# Tuning a helical minibinder against a Kribbella NUDIX protein

The starting design is an 84-residue minibinder with three helices. It lays the second and third against its target, a NUDIX domain-containing protein from Kribbella.

Target sequence: MSAKIPRGAAVVVEAGKVLVVKRYLRQGASAECVMCEYGDVPGPRCDGHRYAVLPGGHVEAGESAAGAALRELEEETTLTGAVDRLLWTGTHNGRPAYYFLISDVDGVPELSGDEAVEHSATNHFELRWADAADLEEFGIYPAALRQHLTRLIEAGDDAG

Starting binder: QREELERLRQQLQAVFSELLALPNLTEEQRQYFREMDQIIMQSIDKMQQTPSANVDDFIESLQAVLPEFTEMLEKLRREQQQQQ

Predicted complex (target, then binder):
Amino acid sequence: MSAKIPRGAAVVVEAGKVLVVKRYLRQGASAECVMCEYGDVPGPRCDGHRYAVLPGGHVEAGESAAGAALRELEEETTLTGAVDRLLWTGTHNGRPAYYFLISDVDGVPELSGDEAVEHSATNHFELRWADAADLEEFGIYPAALRQHLTRLIEAGDDAG
Amino acid sequence: QREELERLRQQLQAVFSELLALPNLTEEQRQYFREMDQIIMQSIDKMQQTPSANVDDFIESLQAVLPEFTEMLEKLRREQQQQQ
């Protein structure tokens, strides 16, 4: 099996907004940059990328995608919770990605873990609560998430 | 809608049952399949218990998940046949 390691991602919704990690990433060379690899970047230099992602990361040994979503949420934001359900699947930079709604959320989001340590002028992380317009403005990534997340946060009305 | 969700539940239950019945799974593979089975079944239960929930995106995702695990099952079966 040569399938790439899957990702688990956490969807935390509060007051019509979803928690995202707003990013700026610029590497020294395009060959070293995952965003250049999956984007259309001419030449050898990385010109920088501004985007947002959900909290999440690679599944580790002995861990489910749901387990990865919870672990990454806590590591990146200090929030804890429980997986309510799988919402949708997709791909993220060529990896299968599973998106889980998180319930019983506890804590106040704070950037932490490796993201807090790696934070710099060329590797920037910021936690943001995003409504539908923010998802477009921040460049939610992968782009397919924009429609899924917009439907989710707007369905919080009585439309069911 | 809800009939399609039950059909997907039955298909996924069958695939996970066959995956977990394979004799040569690593502990890592077994843990992965068991936990994914549990959360998928829990997710289906939650969607069925919530009349106002939007099931269309969830059904579409399960329709994508089913072939992923079916392909894993087929791949692992071929590997077992090659070990005879």
């Amino acid at each position: 099996m040569s399938a790439k390691i899957p990702r688990g991602a956490a969807v935390v919704v509060e007051a019509g907004k979803v928690l995202v990690v707003k990013r700026y990433l610029r590497q020294g060379a395009s060959a070293e940059c995952v965003m250049c690899e999956y984007g259309d970047v001419p030449g050898p230099r990385c010109d920088g990328h501004r985007y947002a992602v959900l909290p999440g990361g690679h599944v580790e040994a002995g861990e489910s995608a749901a387990g990865a979503a919870l672990r990454e949420l806590e590591e990146e934001t200090t929030l804890t919770g429980a997986v309510d359900r799988l919402l949708w699947t997709g791909t993220h930079n060529g990896r299968p990605a599973y998106y889980f709604l998180i319930s019983d959320v506890d804590g106040v989001p704070e950037l932490s873990g490796d993201e807090a340590v790696e934070h710099s002028a060329t590797n920037h992380f910021e936690l943001r609560w995003a409504d539908a317009a923010d998802l477009e403005e921040f460049g939610i990534y992968p782009a397919a998430l924009r429609q899924h997340l917009t439907r989710l946060i707007e369905a919080g009305d009585d439309a069911g | 809608q809800r009939e399609e969700l039950e059909r997907l539940r039955q298909q996924l239950q069958a695939v996970f049952s066959e995956l977990l019945a394979l004799p040569n799974l690593t502990e890592e593979q077994r843990q992965y399949f068991r936990e994914m089975d549990q959360i998928i079944m829990q997710s289906i239960d939650k969607m069925q218990q919530t009349p106002s929930a939007n099931v269309d995106d969830f059904i579409e995702s399960l329709q994508a998940v089913l072939p992923e695990f079916t392909e894993m099952l087929e791949k692992l079966r071929r590997e077992q046949q090659q070990q005879q």

Helix 2 runs from the target's loop at Ala61 to Ser64, across Val83 and Phe100, to the strand residues Asp84 to Leu86. Helix 3 lies against the target's Trp88 and Thr89 and reaches Arg151.

All structures and binding changes here come from a prediction model and its scoring, with nothing measured in the lab. Each step mutates the current lead, meaning the best design so far, and is compared with it.

## 1. What does aspartate do in place of Met72?

The binder's Met72, on helix 3, rests against the target's Met1. With aspartate there, predicted affinity is about the same, and the starting design stays. Asp72 hydrogen-bonds to the backbone of Met1 while helix 2 gains some contacts and loses others, apparently an even trade.

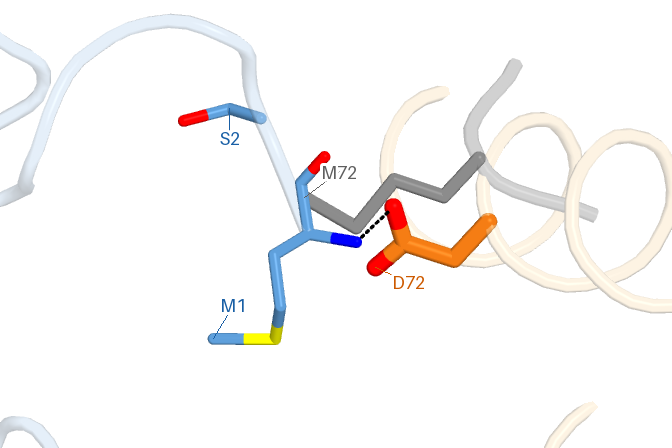
Aspartate (orange) in place of Met72 (gray), beside the target's Met1 and Ser2 (blue). Only one of the repeated predictions is pictured each time, with dashes for its possible hydrogen bonds; only those that persist from model to model count as bonds in the text.

## 2. Does isoleucine in place of Leu62 matter?

Leu62, also on helix 3, has no lasting contact with the target. The variant ranks about level and is set aside. Isoleucine only grazes the target's Leu86, so this exchange of similar hydrophobic side chains probably has little to act on.

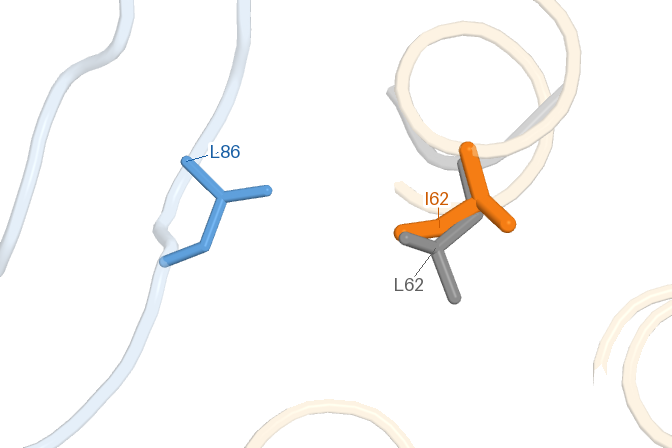
Isoleucine in place of Leu62, near the target's Leu86.

## 3. What happens when Glu35, Met36 and Glu79 change together?

This step puts isoleucine in place of Glu35, glutamine in place of Met36 and isoleucine in place of Glu79. On helix 2, Glu35 hydrogen-bonds to the target's Ser64 and Met36 leans on its Tyr98. Glu79, on helix 3, makes no regular contact.

The variant ranks far worse and is dropped; the model cannot place it reliably. Making position 36 polar may spoil hydrophobic packing, but no single mutation can be blamed.

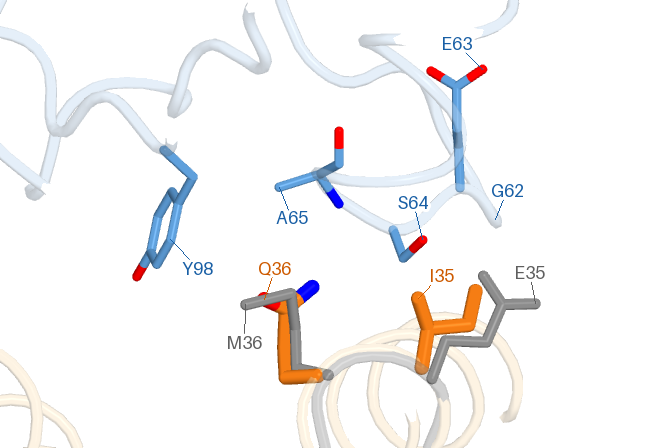
Glutamine in place of Met36 and isoleucine in place of Glu35, overlaid on the earlier pose near the target's Ser64, Ala65 and Tyr98.

## 4. How does serine fare in place of Ile39?

Ile39, midway along helix 2, sits against the target's Val83 and Phe100. Predicted affinity falls sharply with serine, and no dependable binding arrangement emerges. A small hydroxyl side chain presumably cannot cover this hydrophobic patch, so isoleucine stays.

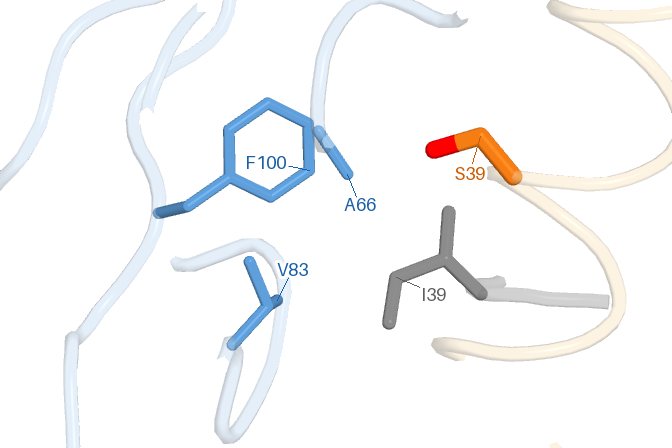
Serine in place of Ile39, with the target's Ala66, Val83 and Phe100.

## 5. What comes of aspartate in place of Glu28?

Glu28, early in helix 2, touches Ala61 in the target's loop. Shortened by one carbon, it gives a design that ranks far better and becomes the current lead.

Asp28 still touches Ala61, and now meets Gly62 and hydrogen-bonds to its backbone. The binder's Tyr32 also gains the target's Val59 and Ser64. Since the charge is unchanged, the shorter reach likely lets the helix settle more snugly against the loop.

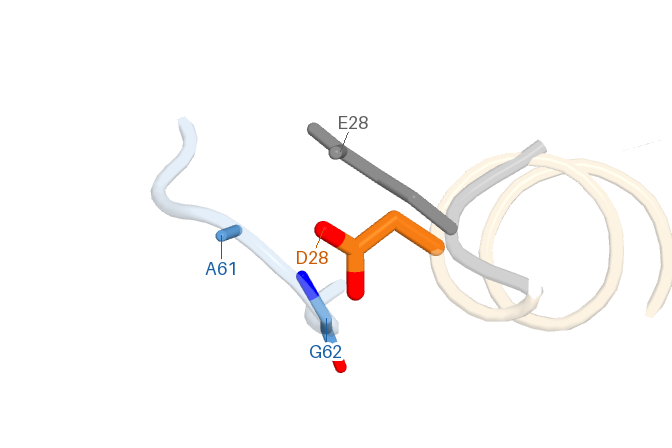
Aspartate in place of Glu28, beside the target's Ala61 and Gly62.

## 6. What about tryptophan in place of Asp57?

In the current lead, Asp57 on helix 3 hydrogen-bonds to the target's His148 and forms a salt bridge with Arg151. Tryptophan is inferior by the score and is not kept. Its ring lies against the target's Gln147, His148 and Arg151, but that packing apparently cannot repay the lost polar interactions.

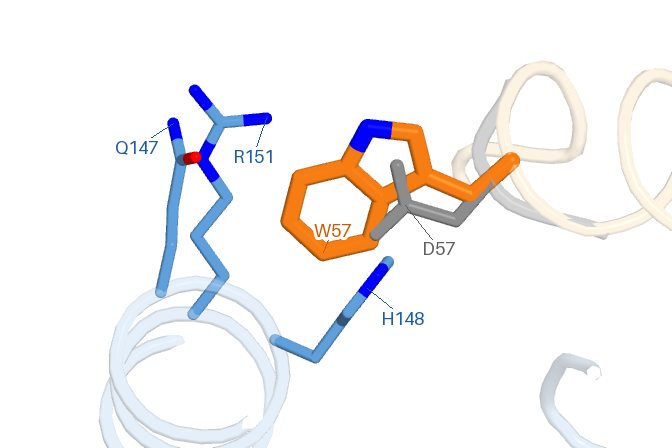
Tryptophan in place of Asp57, with the target's Gln147, His148 and Arg151.

## 7. What follows from glycine in place of Glu35?

The binder's Glu35 hydrogen-bonds to both the side chain and backbone of the target's Ser64. With glycine, predicted affinity rises greatly, and this mutation joins Asp28 in the current lead.

Gly35 merely brushes Ser64, and no new contact explains the gain. Perhaps glutamate crowds the loop, or costs more to strip of water than its hydrogen bonds return.

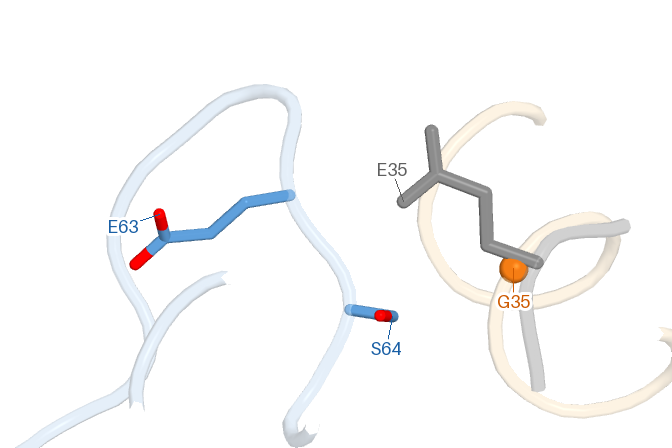
Glycine in place of Glu35, beside the target's Glu63 and Ser64.

## 8. How does tryptophan sit in place of Ile40?

Ile40 on helix 2 only just reaches the target's Leu86. The tryptophan variant ranks worse and is discarded. Its ring contacts the target's Leu86 and Thr89, but the binder shifts, and its Asp28 loses the hydrogen bond to the target's Gly62. The added bulk seems to pull helix 2 out of its fit with the loop.

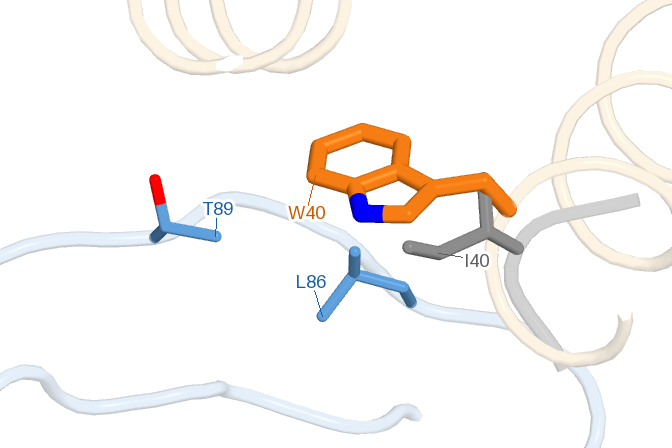
Tryptophan in place of Ile40, with the target's Leu86 and Thr89.

## 9. Does tyrosine in place of Lys46 make a difference?

Lys46, late in helix 2, lies against the target's Asp84 and Arg85 and forms a salt bridge with the aspartate. Predicted affinity is essentially unchanged with tyrosine, so lysine remains. Tyr46 keeps the Arg85 contact without the salt bridge, suggesting that this charge pair is dispensable.

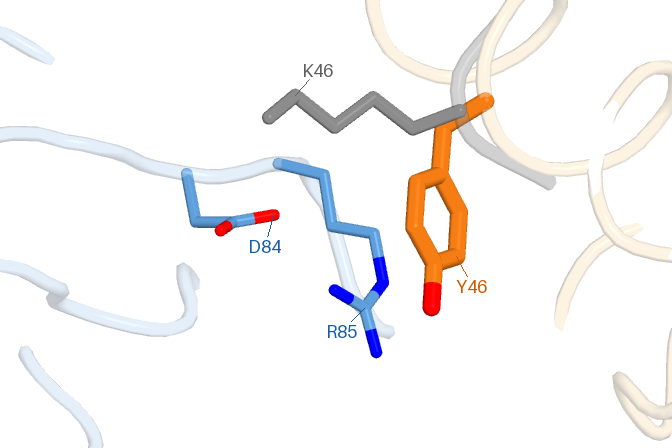
Tyrosine in place of Lys46, beside the target's Asp84 and Arg85.

## 10. And arginine in place of Lys46?

This mutation preserves the positive charge that Lys46 offers the target's Asp84. The design ranks about the same and is not adopted. Arg46 keeps the salt bridge and adds a hydrogen bond to the Asp84 backbone. All three side chains touch the target's Arg85, which may be all this position needs.

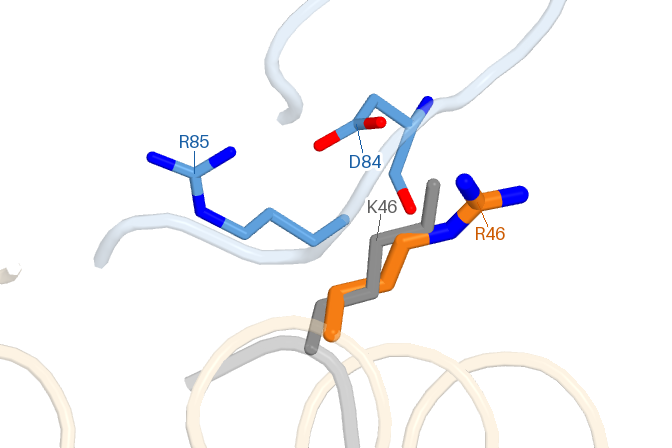
Arginine in place of Lys46, beside the target's Asp84 and Arg85.

## 11. What do mutations at Gln31, Asn54 and Lys75 add up to?

Here the binder takes lysine in place of Gln31, methionine in place of Asn54 and glutamate in place of Lys75. Gln31 on helix 2 touches the target's Gly62, and Lys75 on helix 3 skims its Met1 and Ser2. Asn54, in the loop between those helices, has no settled partner.

The combination is superior by the score, and all three mutations enter the current lead. Met54 nestles among the target's Leu87, Trp88, His148, Arg151 and Leu152, while the binder's Thr50 and Phe58 gain backbone hydrogen bonds. Lys31 still touches Gly62, and Glu75 has no consistent contact. Filling a largely hydrophobic hollow is the likeliest explanation, though this step does not isolate Met54.

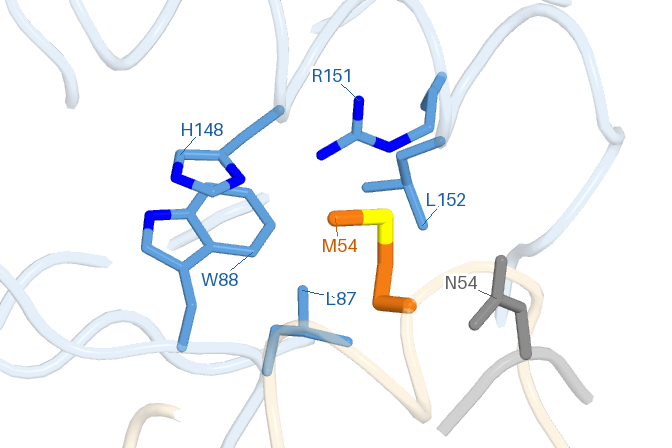
Methionine in place of Asn54, with the old binder overlaid on the new pose, among the target's Leu87, Trp88, His148, Arg151 and Leu152.

## 12. What is the effect of glutamate in place of Ser43?

Ser43 on helix 2 tucks against the target's Arg85 and Leu86 and hydrogen-bonds to the Leu86 backbone. Predicted affinity is far lower with glutamate, and the binder's placement becomes uncertain. There is probably no room for a long, charged side chain so close to the strand. Serine is retained.

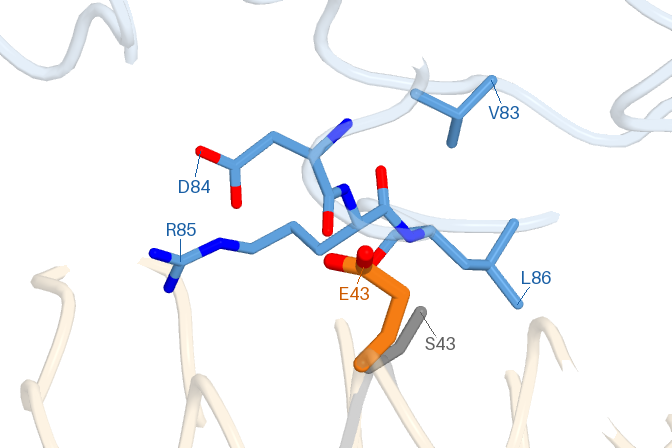
Glutamate in place of Ser43, overlaid on the earlier pose beside the target's Val83 to Leu86.

## 13. How does the binder respond to changes across loop residues 52 to 54?

The mutations are histidine in place of Ser52, methionine in place of Ala53 and leucine in place of Met54. Ser52 and the Ala53 backbone hydrogen-bond to the target's Asp157, while Met54 occupies the hollow.

The variant is comparable by the score, leaving the current lead as it is. His52 now meets the target's Arg85 and Leu87, Met53 meets its Arg151 and Ala155, and Leu54 keeps most of methionine's partners. New packing may offset the lost hydrogen bonds.

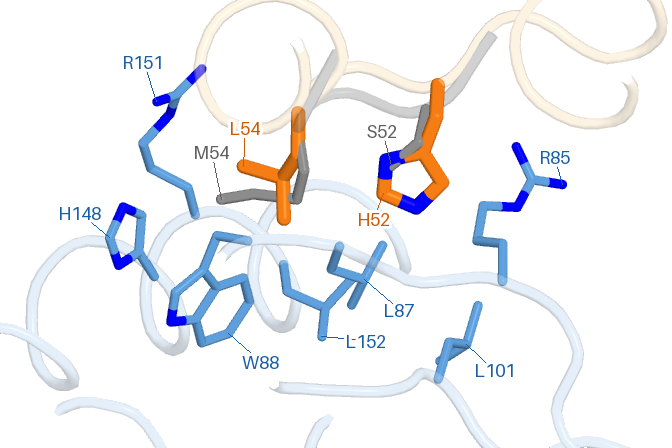
Leucine in place of Met54 and histidine in place of Ser52, with target residues including Arg85, Leu87, Trp88 and Leu152.

## 14. What if Tyr32, Thr50 and Ser61 change at once?

This step tries phenylalanine in place of Tyr32, glycine in place of Thr50 and threonine in place of Ser61. Tyr32 on helix 2 contacts the target's Pro6, Val59 and Ser64. The backbone of loop residue Thr50 hydrogen-bonds to the target's Arg85, and Ser61 on helix 3 touches its Trp88 and hydrogen-bonds to Thr89.

Predicted affinity falls, and none is kept. The binder shifts: Phe32 now meets the target's Pro6, Ala65 and Tyr98, Gly50 loses contact, and Thr61 bonds to the target's Leu87 backbone instead. The original residues may help align the binder, but their contributions cannot be separated.

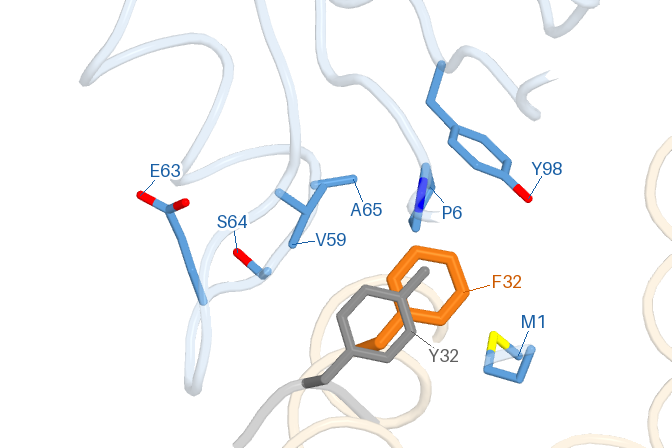
Phenylalanine in place of Tyr32, with target residues including Pro6, Val59, Ser64, Ala65 and Tyr98.

## 15. Where do three mutations on helix 3 leave the design?

They are asparagine in place of Asp57, aspartate in place of Glu68 and tryptophan in place of Phe69. Asp57 pairs with the target's His148 and Arg151, while the other two lightly touch its Tyr98.

Predicted affinity holds roughly steady, and the current lead stands. Asn57 hydrogen-bonds to both of aspartate's partners, Asp68 has no stable contact, and Trp69 hydrogen-bonds to Tyr98. Hydrogen bonding may be enough at position 57, unless Trp69 is masking a loss.

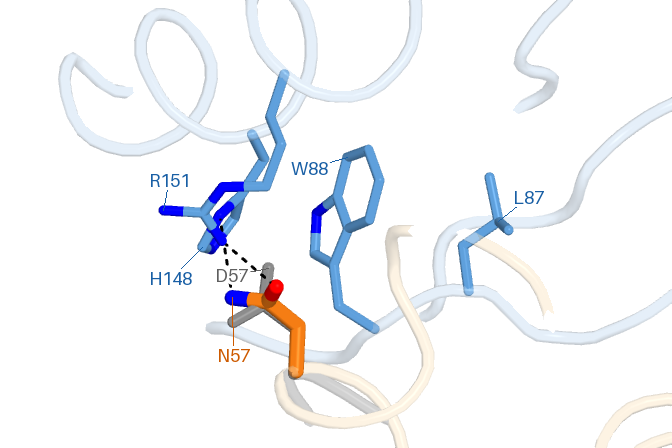
Asparagine in place of Asp57, with the target's Leu87, Trp88, His148 and Arg151.

## 16. What does an aromatic ring at position 54 do alongside changes to helix 1?

Phenylalanine in place of Met54 comes with serine in place of Ala14 and isoleucine in place of Leu19. Of the old residues, only Met54, in its hollow, engages the target.

The design ranks about even and is not carried forward. Phe54 contacts the target's Trp88, His148, Arg151 and Leu152 but not Leu87, and both helix 1 positions stay off the interface. The hollow appears to accept different shapes.

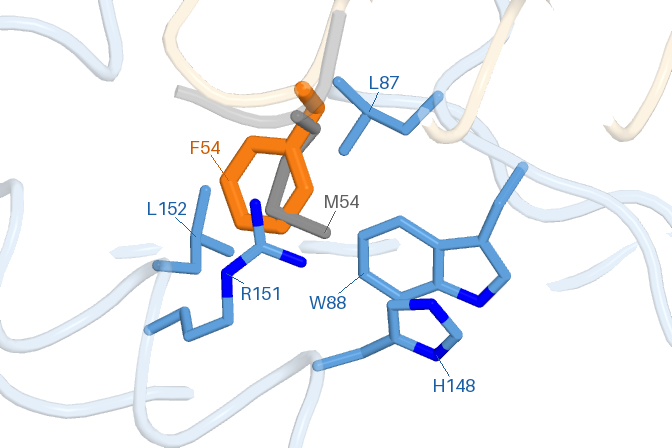
Phenylalanine in place of Met54, among the target's Leu87, Trp88, His148, Arg151 and Leu152.

## 17. How does tryptophan compare in place of Phe58?

Phe58 on helix 3 covers the target's Leu86 and Leu87, and shares a backbone-to-backbone hydrogen bond with Leu87. Predicted affinity is lower with tryptophan, so phenylalanine stays. Trp58 touches the target's Arg85 and Leu87 without that bond, and the binder's Met54 loses its hold on Leu87 and Trp88. The larger ring probably displaces the neighbouring binder loop.

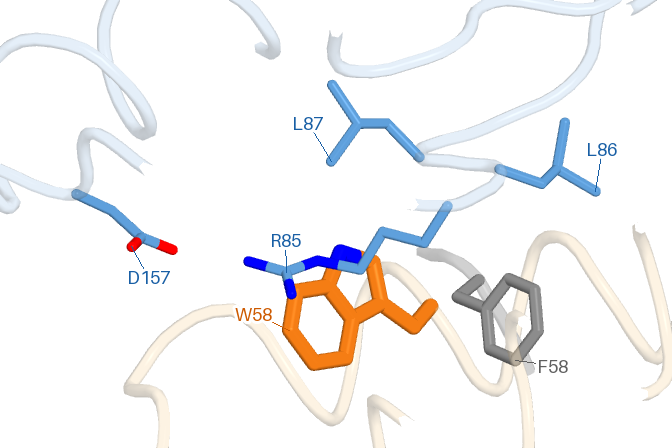
Tryptophan in place of Phe58, with the target's Arg85, Leu86, Leu87 and Asp157.

## 18. What happens with arginine in place of Met54?

The binder's Met54 is surrounded by the target's Leu87, Trp88, His148, Arg151 and Leu152. Arginine ranks about the same, and methionine is kept. Arg54 lies against Leu152 and Arg151, despite sharing the latter's positive charge. Its long hydrocarbon stem may supply enough packing to compensate.

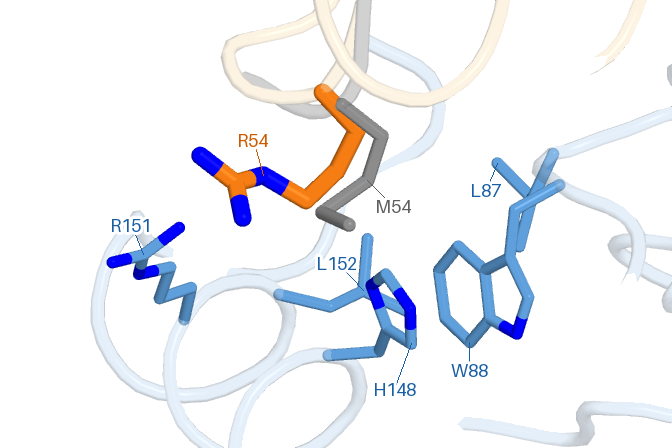
Arginine in place of Met54, among the target's Leu87, Trp88, His148, Arg151 and Leu152.

## What this target wants from a binder

The best design overall comes from step 11 and ranks far better than the start, with a confidently predicted interface. It carries Asp28, Lys31, Gly35, Met54 and Glu75.

Final binder: QREELERLRQQLQAVFSELLALPNLTEDQRKYFRGMDQIIMQSIDKMQQTPSAMVDDFIESLQAVLPEFTEMLEELRREQQQQQ

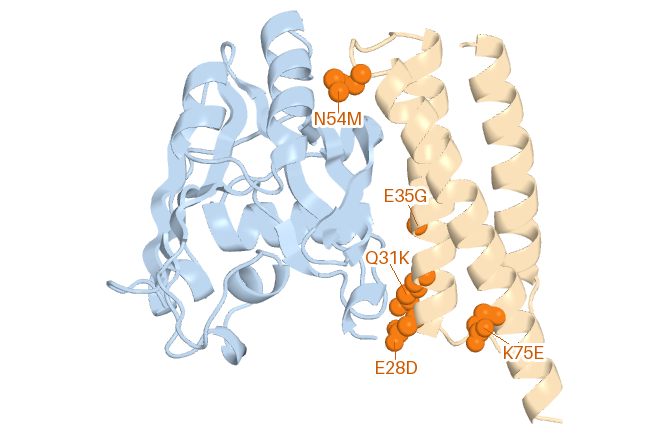
The final complex, with the target pale blue, the binder pale orange and side chains that differ from the start as orange spheres.

Facing the target's Ala61 to Ser64 loop, the predictions favor short binder residues: aspartate at 28 and glycine at 35 each bring a large gain. Further along helix 2, they favor hydrophobic Ile39 over the target's Val83 and Phe100, and small, hydrogen-bonding Ser43 against its Leu86 backbone. Binder position 46 accepts lysine, arginine or tyrosine.

In the binder's loop and helix 3, the favored designs have a side chain with substantial nonpolar surface at 54, a compact polar residue at 57 facing the target's His148 and Arg151, and phenylalanine at 58. Keeping the binder's Tyr32, Thr50 and Ser61 is also favored, though they are tested only as a group.

The predictions argue against a small polar residue at 39, a long charged one at 43, and tryptophan at 40, 57 or 58, where the big ring finds new contacts but gives up existing ones.